Changing a nanobody against a bacterial TIGR03643 family protein

Target, a TIGR03643 family protein: MVEKKNLKEFEISEIIEMALSDHVSFSQIESQYGLSDKQVKQLMRENLKPSSYKNWRTRVRKFGDRRQSYK

Starting nanobody, numbered sequentially along the chain: QVQLVESGGGSVQAGGSLRLSCAASGSISSIKSMAWFRQAPGKGREGVAVISSSTYYADAVKGRFTISQDNAKNTLYLQMNSLKPEDTAMYYCAAAKHPVLRRKFGHPDLYYYWGQGTQVTVSS

The predicted pose of the binder on its target:
């Protein structure tokens, strides 16, 4: 079951910094804070300027391109 | 929407002082951190100082520069004392929608709003 939480400001800052890190997956953020991929993406969209968000999304999408190769 | 406008840049001799101002307008209640960055020619943009839950400074300016903010949080200041030629750069005001943490305060991607910059030139 996915947990929804009211996040404190410090937790929001931590999540943003985790999401920008090359070492942290969406699964790790979900494990620690109960946020879905969609919730993390929305948080990043709200807090990063558009060009930074686009670059972050491009990096995240490169990880997901492996799904297409399984067909 | 937030607009940031810097002023107070100029030319000064080494050892001199300048005070930068950044006027914020628009929906400023969304701003949770404000910072100064600088960029010298051919270099990346580097964090200088931030007001967040606390105040943080880059090592290169600690003890010489002071960041401050008025009570209304409309205006951010950077008092720059004991200026050196290596302080020559374009100085930018930036603002984040979240409280920026000490470890990454100089990471430009954390900042949503940016000013156009004001030039500081320090001659020997």
């Amino acid at each position: 079951m996915v947990e929804k939480k009211n996040l404190k400001e410090f937790e929001i800052s931590e999540i943003i910094e985790m999401a920008l890190s090359d070492h942290v997956s969406f699964s790790q953020i979900e494990s620690q804070y109960g946020l879905s991929d969609k919730q993390v993406k929305q948080l990043m969209r709200e807090n990063l300027k558009p060009s930074s968000y686009k670059n972050w999304r491009t990096r995240v999408r490169k990880f997901g391109d492996r799904r297409q190769s399984y067909k | 929407q937030v607009q940031l406008v810097e002023s107070g840049g100029g030319s000064v001799q080494a050892g001199g002082s300048l005070r930068l101002s950044c006027a914020a307008s628009g929906s400023i209640s969304s701003i949770k951190s404000m910072a100064w960055f600088r960029q010298a020619p051919g270099k990346g943009r580097e964090g200088v100082a931030v007001i967040s839950s606390s105040t943080y400074y880059a090592d290169a300016v600690k003890g010489r520069f002071t960041i401050s903010q008025d009570n209304a949080k409309n205006t951010l200041y950077l008092q720059m004392n004991s200026l050196k030629p290596e302080d020559t750069a374009m100085y930018y005001c930036a603002a984040a929608k979240h409280p920026v943490l000490r470890r990454k305060f100089g990471h430009p991607d954390l900042y949503y709003y940016w000013g156009q910059g004001t030039q500081v030139t320090v001659s020997s």

All the structures and binding outcomes here are computed predictions, and none has been measured.

1. The first candidate is L101T, in the binder's CDR3, where the leucine lies against S13, E14 and E17 on a target helix. Introduced into the starting design, L101T produces a predicted loss in binding. The threonine touches only E17, hydrogen bonding to it through both backbone and side chain, and the binder's H98 also loses touch with the target's S13. The new polar bonds apparently cannot repay the surface that the longer leucine covers, so the starting sequence remains the working design.

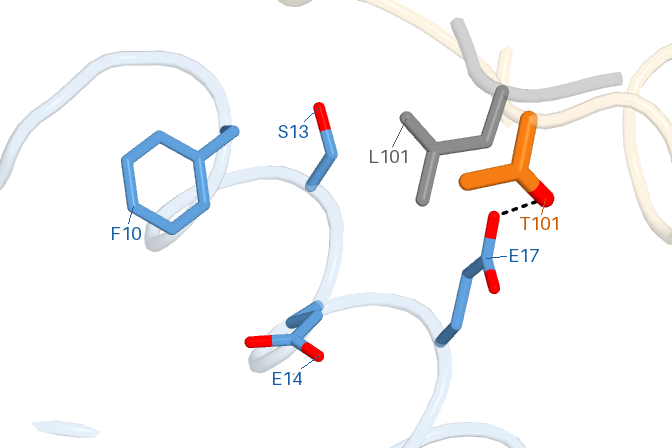
L101T beside target residues S13, E14 and E17, with the old side chain in gray, the new one in orange and the target's residues in blue. In every panel, a dashed line is a polar contact in that particular model; the text follows the consensus of the predictions, so the two can differ.

2. Next is P99L/L101G/Y111F/Y112D, all in CDR3. P99 rests on the target's E9 and makes a backbone hydrogen bond to S13, L101 covers the same helix, Y111 just grazes the target's K49, and Y112 lies across L48 and K49 in a target loop. This variant is expected to lose a great deal of affinity. It finds no reliable placement on the target, so there are no new contacts to read. Removing large side chains from both the helix and the loop could well be responsible, but I can't assign the loss to any one change.

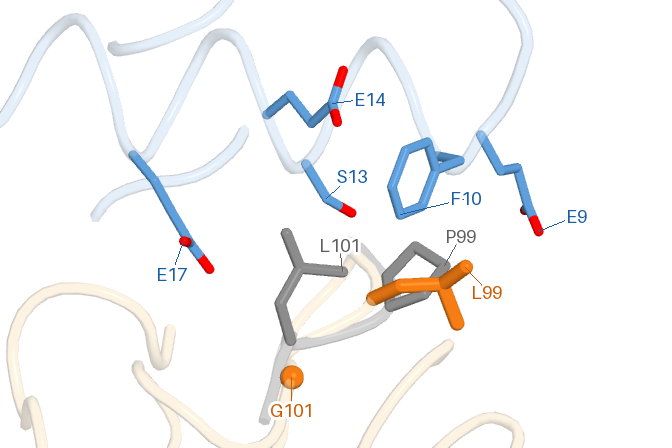
L101G and P99L, with the variant laid onto the earlier design's pose, near target residues E9, S13, E14 and E17.

3. This candidate is H98F/P99H/L101G/Y112W. The binder's H98 sits against the target's S13 and I16, P99 against E9 and S13, L101 along the helix out to E17, and Y112 on L48 and K49. Basically, the set pushes predicted binding downward. Several contacts grow: F98 adds the target's N47, H99 adds a hydrogen bond to E9, and W112 spreads over N47 through P50. G101, however, holds on only by a backbone hydrogen bond to E17. The missing leucine is my first suspect, given candidate 1, though it is not isolated here.

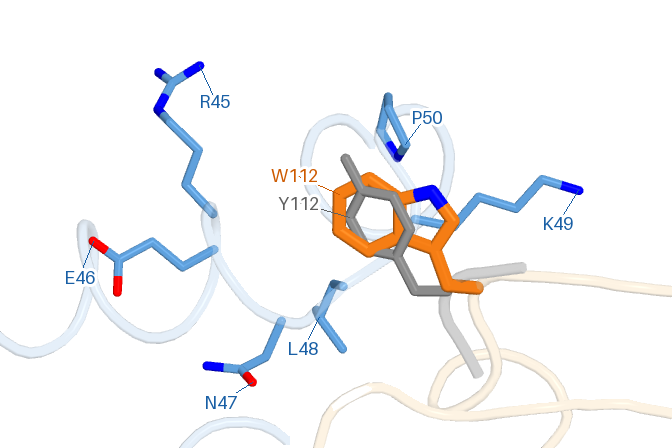
Y112W beside the target stretch from R45 to P50.

4. The change here is L101I, which swaps the leucine on the target's S13, E14 and E17 for its isomer. If I had to sum up the prediction in a word, it'd be worse, and by a wide margin. The binder no longer settles into a trustworthy pose. Isoleucine is as hydrophobic as leucine, so shape seems to matter: like threonine, it branches right beside the backbone, which may suit this loop poorly. The contacts can't tell us why the penalty is so large, and L101 stays.

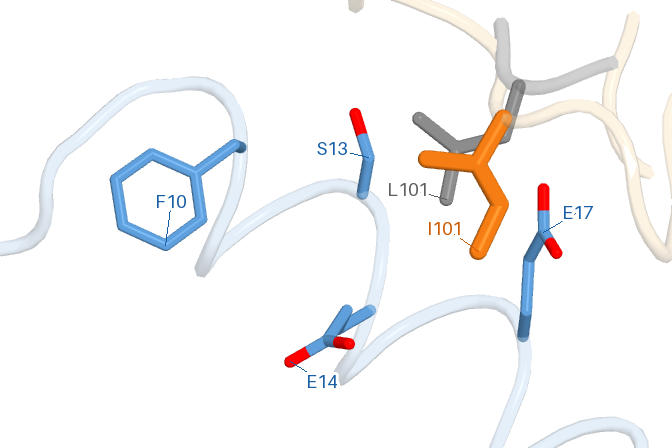
L101I near target residues F10, S13, E14 and E17.

5. Now H98F is made alone, replacing the histidine that touches the target's S13 and I16. Predicted affinity following H98F turns out higher. The phenylalanine keeps those partners and reaches N47 as well, bridging two target helices. A slightly larger, nonpolar ring is probably a better neighbor for I16 than a polar imidazole. H98F joins the working design, and the loss in candidate 3 now appears to come from the company it kept.

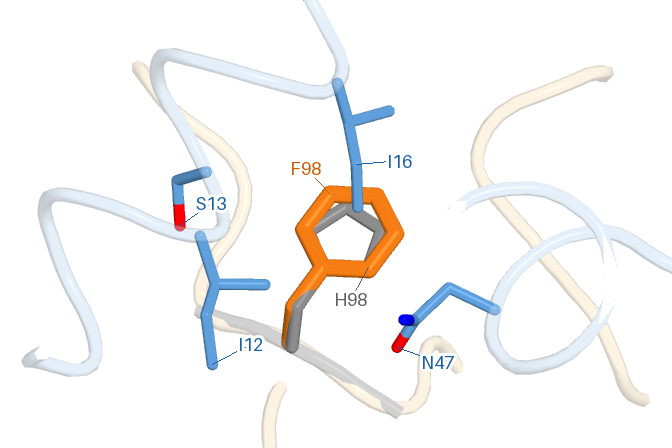
H98F among target residues I12, S13, I16 and N47.

6. Here Y112S is examined, at a tyrosine that in the working design lies over the target's N47, L48 and K49. Modelled binding is greatly diminished by it. The serine makes a hydrogen bond to the backbone of N47 but gives up the ring's broad contact. I infer that this stretch of the target needs to be covered, and that a small polar group is a poor substitute. The tyrosine is kept.

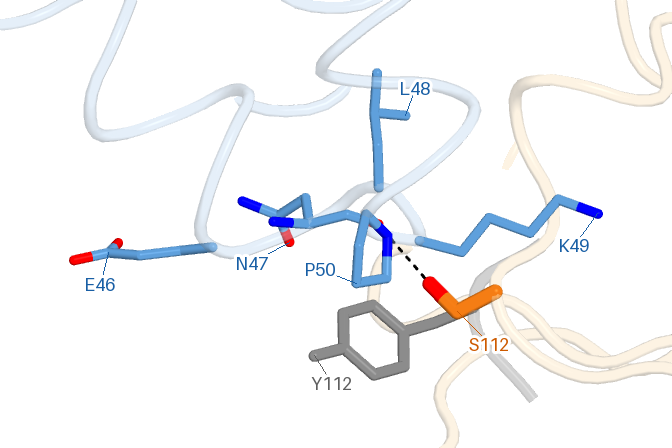
Y112S next to target residues N47, L48, K49 and P50.

7. The candidate is K104M, at a CDR3 lysine that leans on the target's E17. Introduced into the working design, K104M produces a predicted gain in binding. The methionine leans on E17 too, so the contacts alone don't explain the gain. One might expect a lysine to suit a glutamate, but it shows no salt bridge here. Methionine probably offers a similar flexible chain without the cost of partly burying a charge. K104M is carried forward alongside H98F.

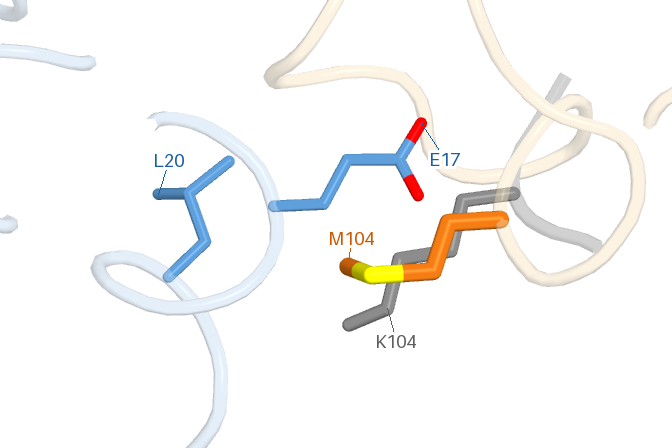
K104M with target residues E17 and L20.

8. Next, Y112W is made alone, exchanging the tyrosine on the target's N47, L48 and K49 for a larger aromatic. The Y112W variant is expected to keep roughly the affinity of the working design. The indole covers the same residues and extends to P50, with no clear return for the extra reach. Either ring seems sufficient, and the working design keeps its tyrosine. For candidate 3, this shifts suspicion further toward P99H and L101G.

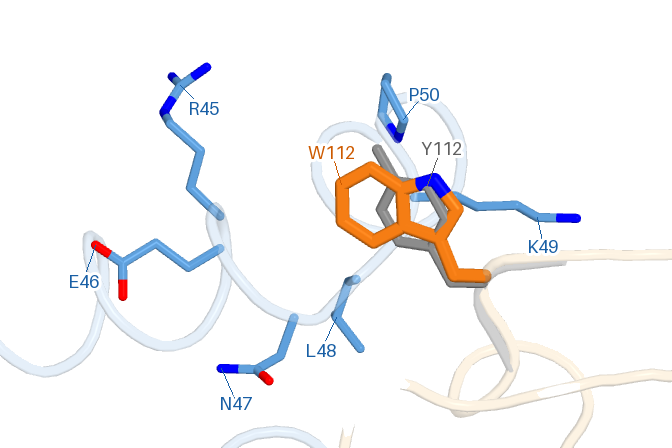
Y112W against target residues N47, L48, K49 and P50.

9. This candidate, Y112N, puts an amide in place of that same tyrosine over the target's N47, L48 and K49. Basically, Y112N pushes predicted binding sharply downward. Like serine, the asparagine is left with just a hydrogen bond to the N47 backbone. With both small polar residues faring badly and both aromatics doing about equally well, the likely requirement is a broad, flat face against the target loop.

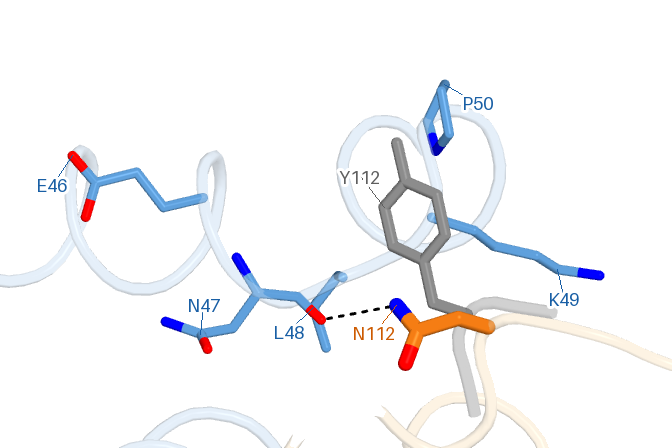
Y112N near the target stretch from E46 to P50.

10. The candidate is K97R/P99A/R103S/Y112W. The binder's K97 hydrogen bonds to the backbone of the target's E46, P99 sits on E9 with its backbone bonded to S13, R103 only brushes E17, and Y112 covers N47 through K49. In a word, the prediction is better. R97 and A99 preserve their predecessors' contacts, S103 gains a hydrogen bond to E17, and W112 reaches P50. Elsewhere, the binder's D109 gains a backbone hydrogen bond to the target's S52. There are losses too: K32 in CDR1 gives up its salt bridge to the target's E9, F98 leaves S13, and L101 leaves E14. This looks like a small reseating of the binder, perhaps helped by the short serine fitting against E17. Y112W was neutral alone and the others are not isolated, so the credit belongs to the set, and all four enter the working design.

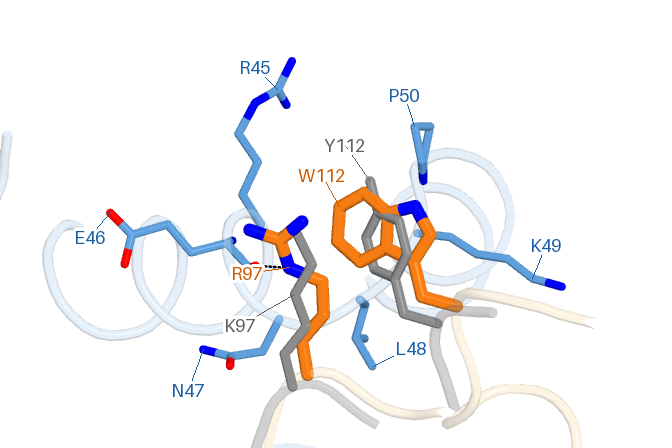
Y112W and K97R beside target residues R45 to P50.

11. Next is R97Y/S103R/D109F/Y111N. In the binder, R97 bonds to the backbone of the target's E46, S103 to E17, and the backbone of D109 to S52, while Y111 has only a glancing contact with K49. Predicted affinity following these changes turns out much lower. No dependable complex emerges. Disturbing polar anchors across the site while adding bulky rings at 97 and 109 may be more than the loop can accommodate, but the individual effects can't be separated.

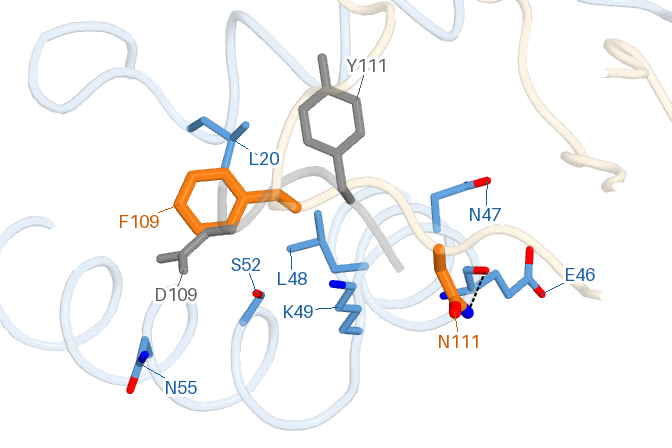
D109F and Y111N near target residues L48, K49, S52 and N55.

12. Here F98M/L101M/D109L/Y111K is examined. The binder's F98 contacts the target's I16 and N47, L101 contacts S13 and E17, D109 has its backbone bond to S52, and Y111 skims K49. Modelled binding is severely diminished, and the binder's position becomes too uncertain to describe. Flexible methionines may not reproduce the shapes of the phenylalanine and leucine, and a lysine at 111 could be repelled by the target's K49. Both ideas are conjecture, and the working design is unchanged.

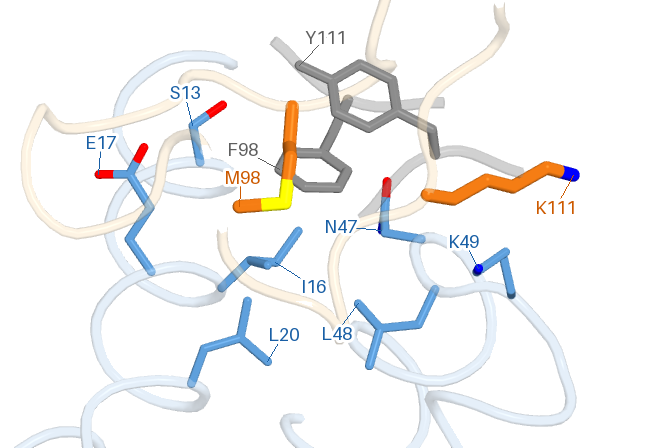
F98M and Y111K with target residues I16, N47, L48 and K49.

13. This candidate is R97K/F98L/A99H/H107N. R97 holds the backbone of the target's E46, F98 spans I16 and N47, A99 meets E9 and S13, and H107 has no lasting contact with the target. Introduced into the working design, the set produces a large predicted loss in binding. K97 has no stable partner, although lysine reached E46 in an earlier background, and L98 keeps I16 but loses N47. H99 adds a hydrogen bond to E9, and N107 just brushes the target's L20. The binder also recovers the K32 salt bridge to E9 and the L101 contact with E14, and D109 hydrogen bonds to S52. Those gains evidently don't compensate, and I suspect the weakened hold on E46 and N47 matters more.

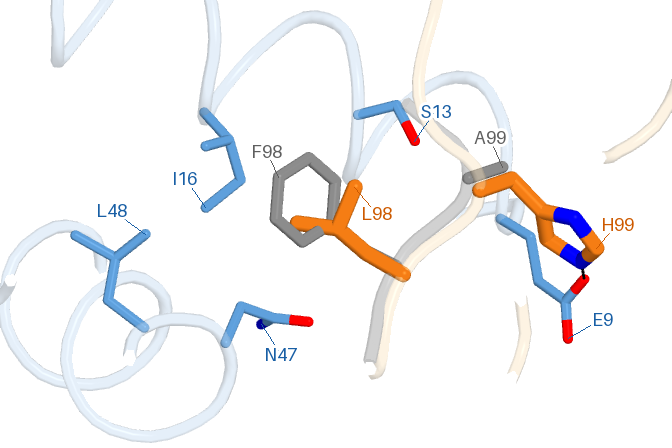
F98L and A99H among target residues E9, S13, I16 and N47.

14. Now H107N is made alone, at a CDR3 histidine with no persistent target partner. The H107N variant is expected to bind about as well as the working design. The asparagine also stays clear of the target, which probably explains the indifference. H107 is retained, and the loss in candidate 13 more likely lies with the changes at binder positions 97 to 99.

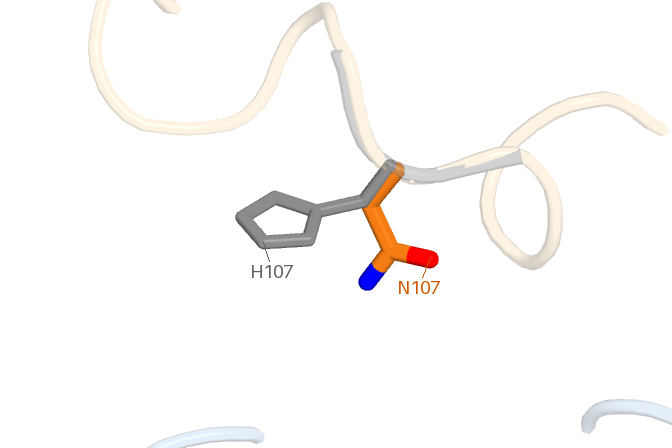
H107N, with no target residue close enough to be drawn.

15. The candidate is S103R/M104A/F105P/L110V. The binder's S103 hydrogen bonds to the target's E17, and M104 now lies against both I16 and E17. F105 makes no consistent contact, and L110 lightly touches the target's L20 and L48. Basically, these changes push predicted binding far downward. The complex has no credible pose. Alanine and valine remove nonpolar bulk, arginine replaces the serine at E17, and proline could distort the CDR3 backbone, so any of them might contribute. S103R also appears in candidate 11, but it is never tested alone.

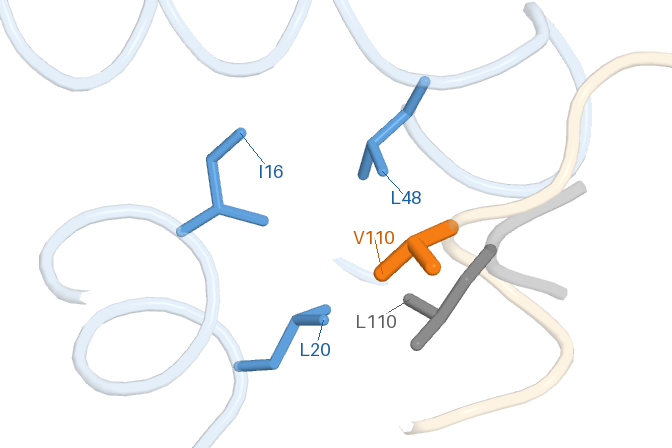
L110V near target residues I16, L20 and L48.

16. The change here is D109T, at the aspartate whose backbone hydrogen bonds to the target's S52. My one-word summary of the prediction would be worse. The threonine keeps that backbone bond, so the contacts don't account for the loss. Aspartate may help shape the loop, or its charge may suit the nearby target K49. D109 stays.

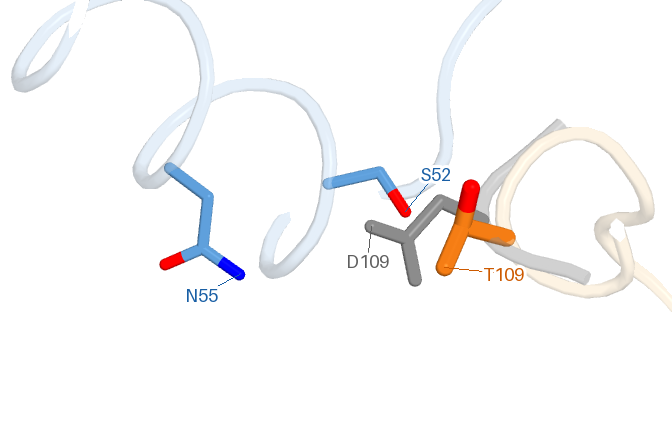
D109T beside target residues S52 and N55.

The best design overall is candidate 10, which differs from the start by K97R/H98F/P99A/R103S/K104M/Y112W. It is predicted to bind far better than the starting nanobody, and its interface is modelled with confidence.

Final sequence: QVQLVESGGGSVQAGGSLRLSCAASGSISSIKSMAWFRQAPGKGREGVAVISSSTYYADAVKGRFTISQDNAKNTLYLQMNSLKPEDTAMYYCAAARFAVLRSMFGHPDLYWYWGQGTQVTVSS

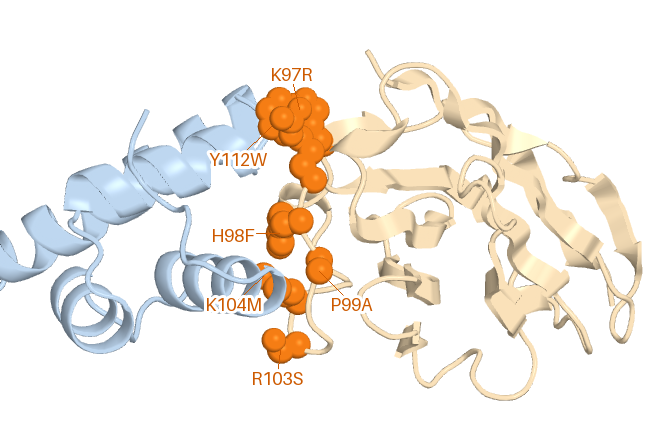
The whole final complex, with the target in pale blue, the binder in pale orange and the side chains that differ from the start as orange spheres.

The predictions favor a binder whose CDR3 covers both the target's helical face around S13, I16 and E17 and the stretch from N47 to P50. On the helix, they favor phenylalanine at binder position 98, reaching from I16 to N47, leucine at 101 over S13 and E17, and methionine over lysine at 104. Although this face carries several glutamates, well-shaped nonpolar side chains do much of the work. Over the target loop, position 112 needs a large aromatic, with tyrosine and tryptophan about equal when compared directly.

Around that core, the favored design has hydrogen bonds from the binder's R97 to the target's E46 backbone, from S103 to E17, and from the backbones of A99 and D109 to S13 and S52. R97, A99 and S103 are supported only as a group, whereas aspartate at 109 is directly preferred to threonine. Position 107 tolerates asparagine, and the binder's K32 salt bridge to E9 appears dispensable. The predictions argue against beta-branched residues at 101, small polar residues at 112, and more generally against trading broad side-chain contact for a local hydrogen bond.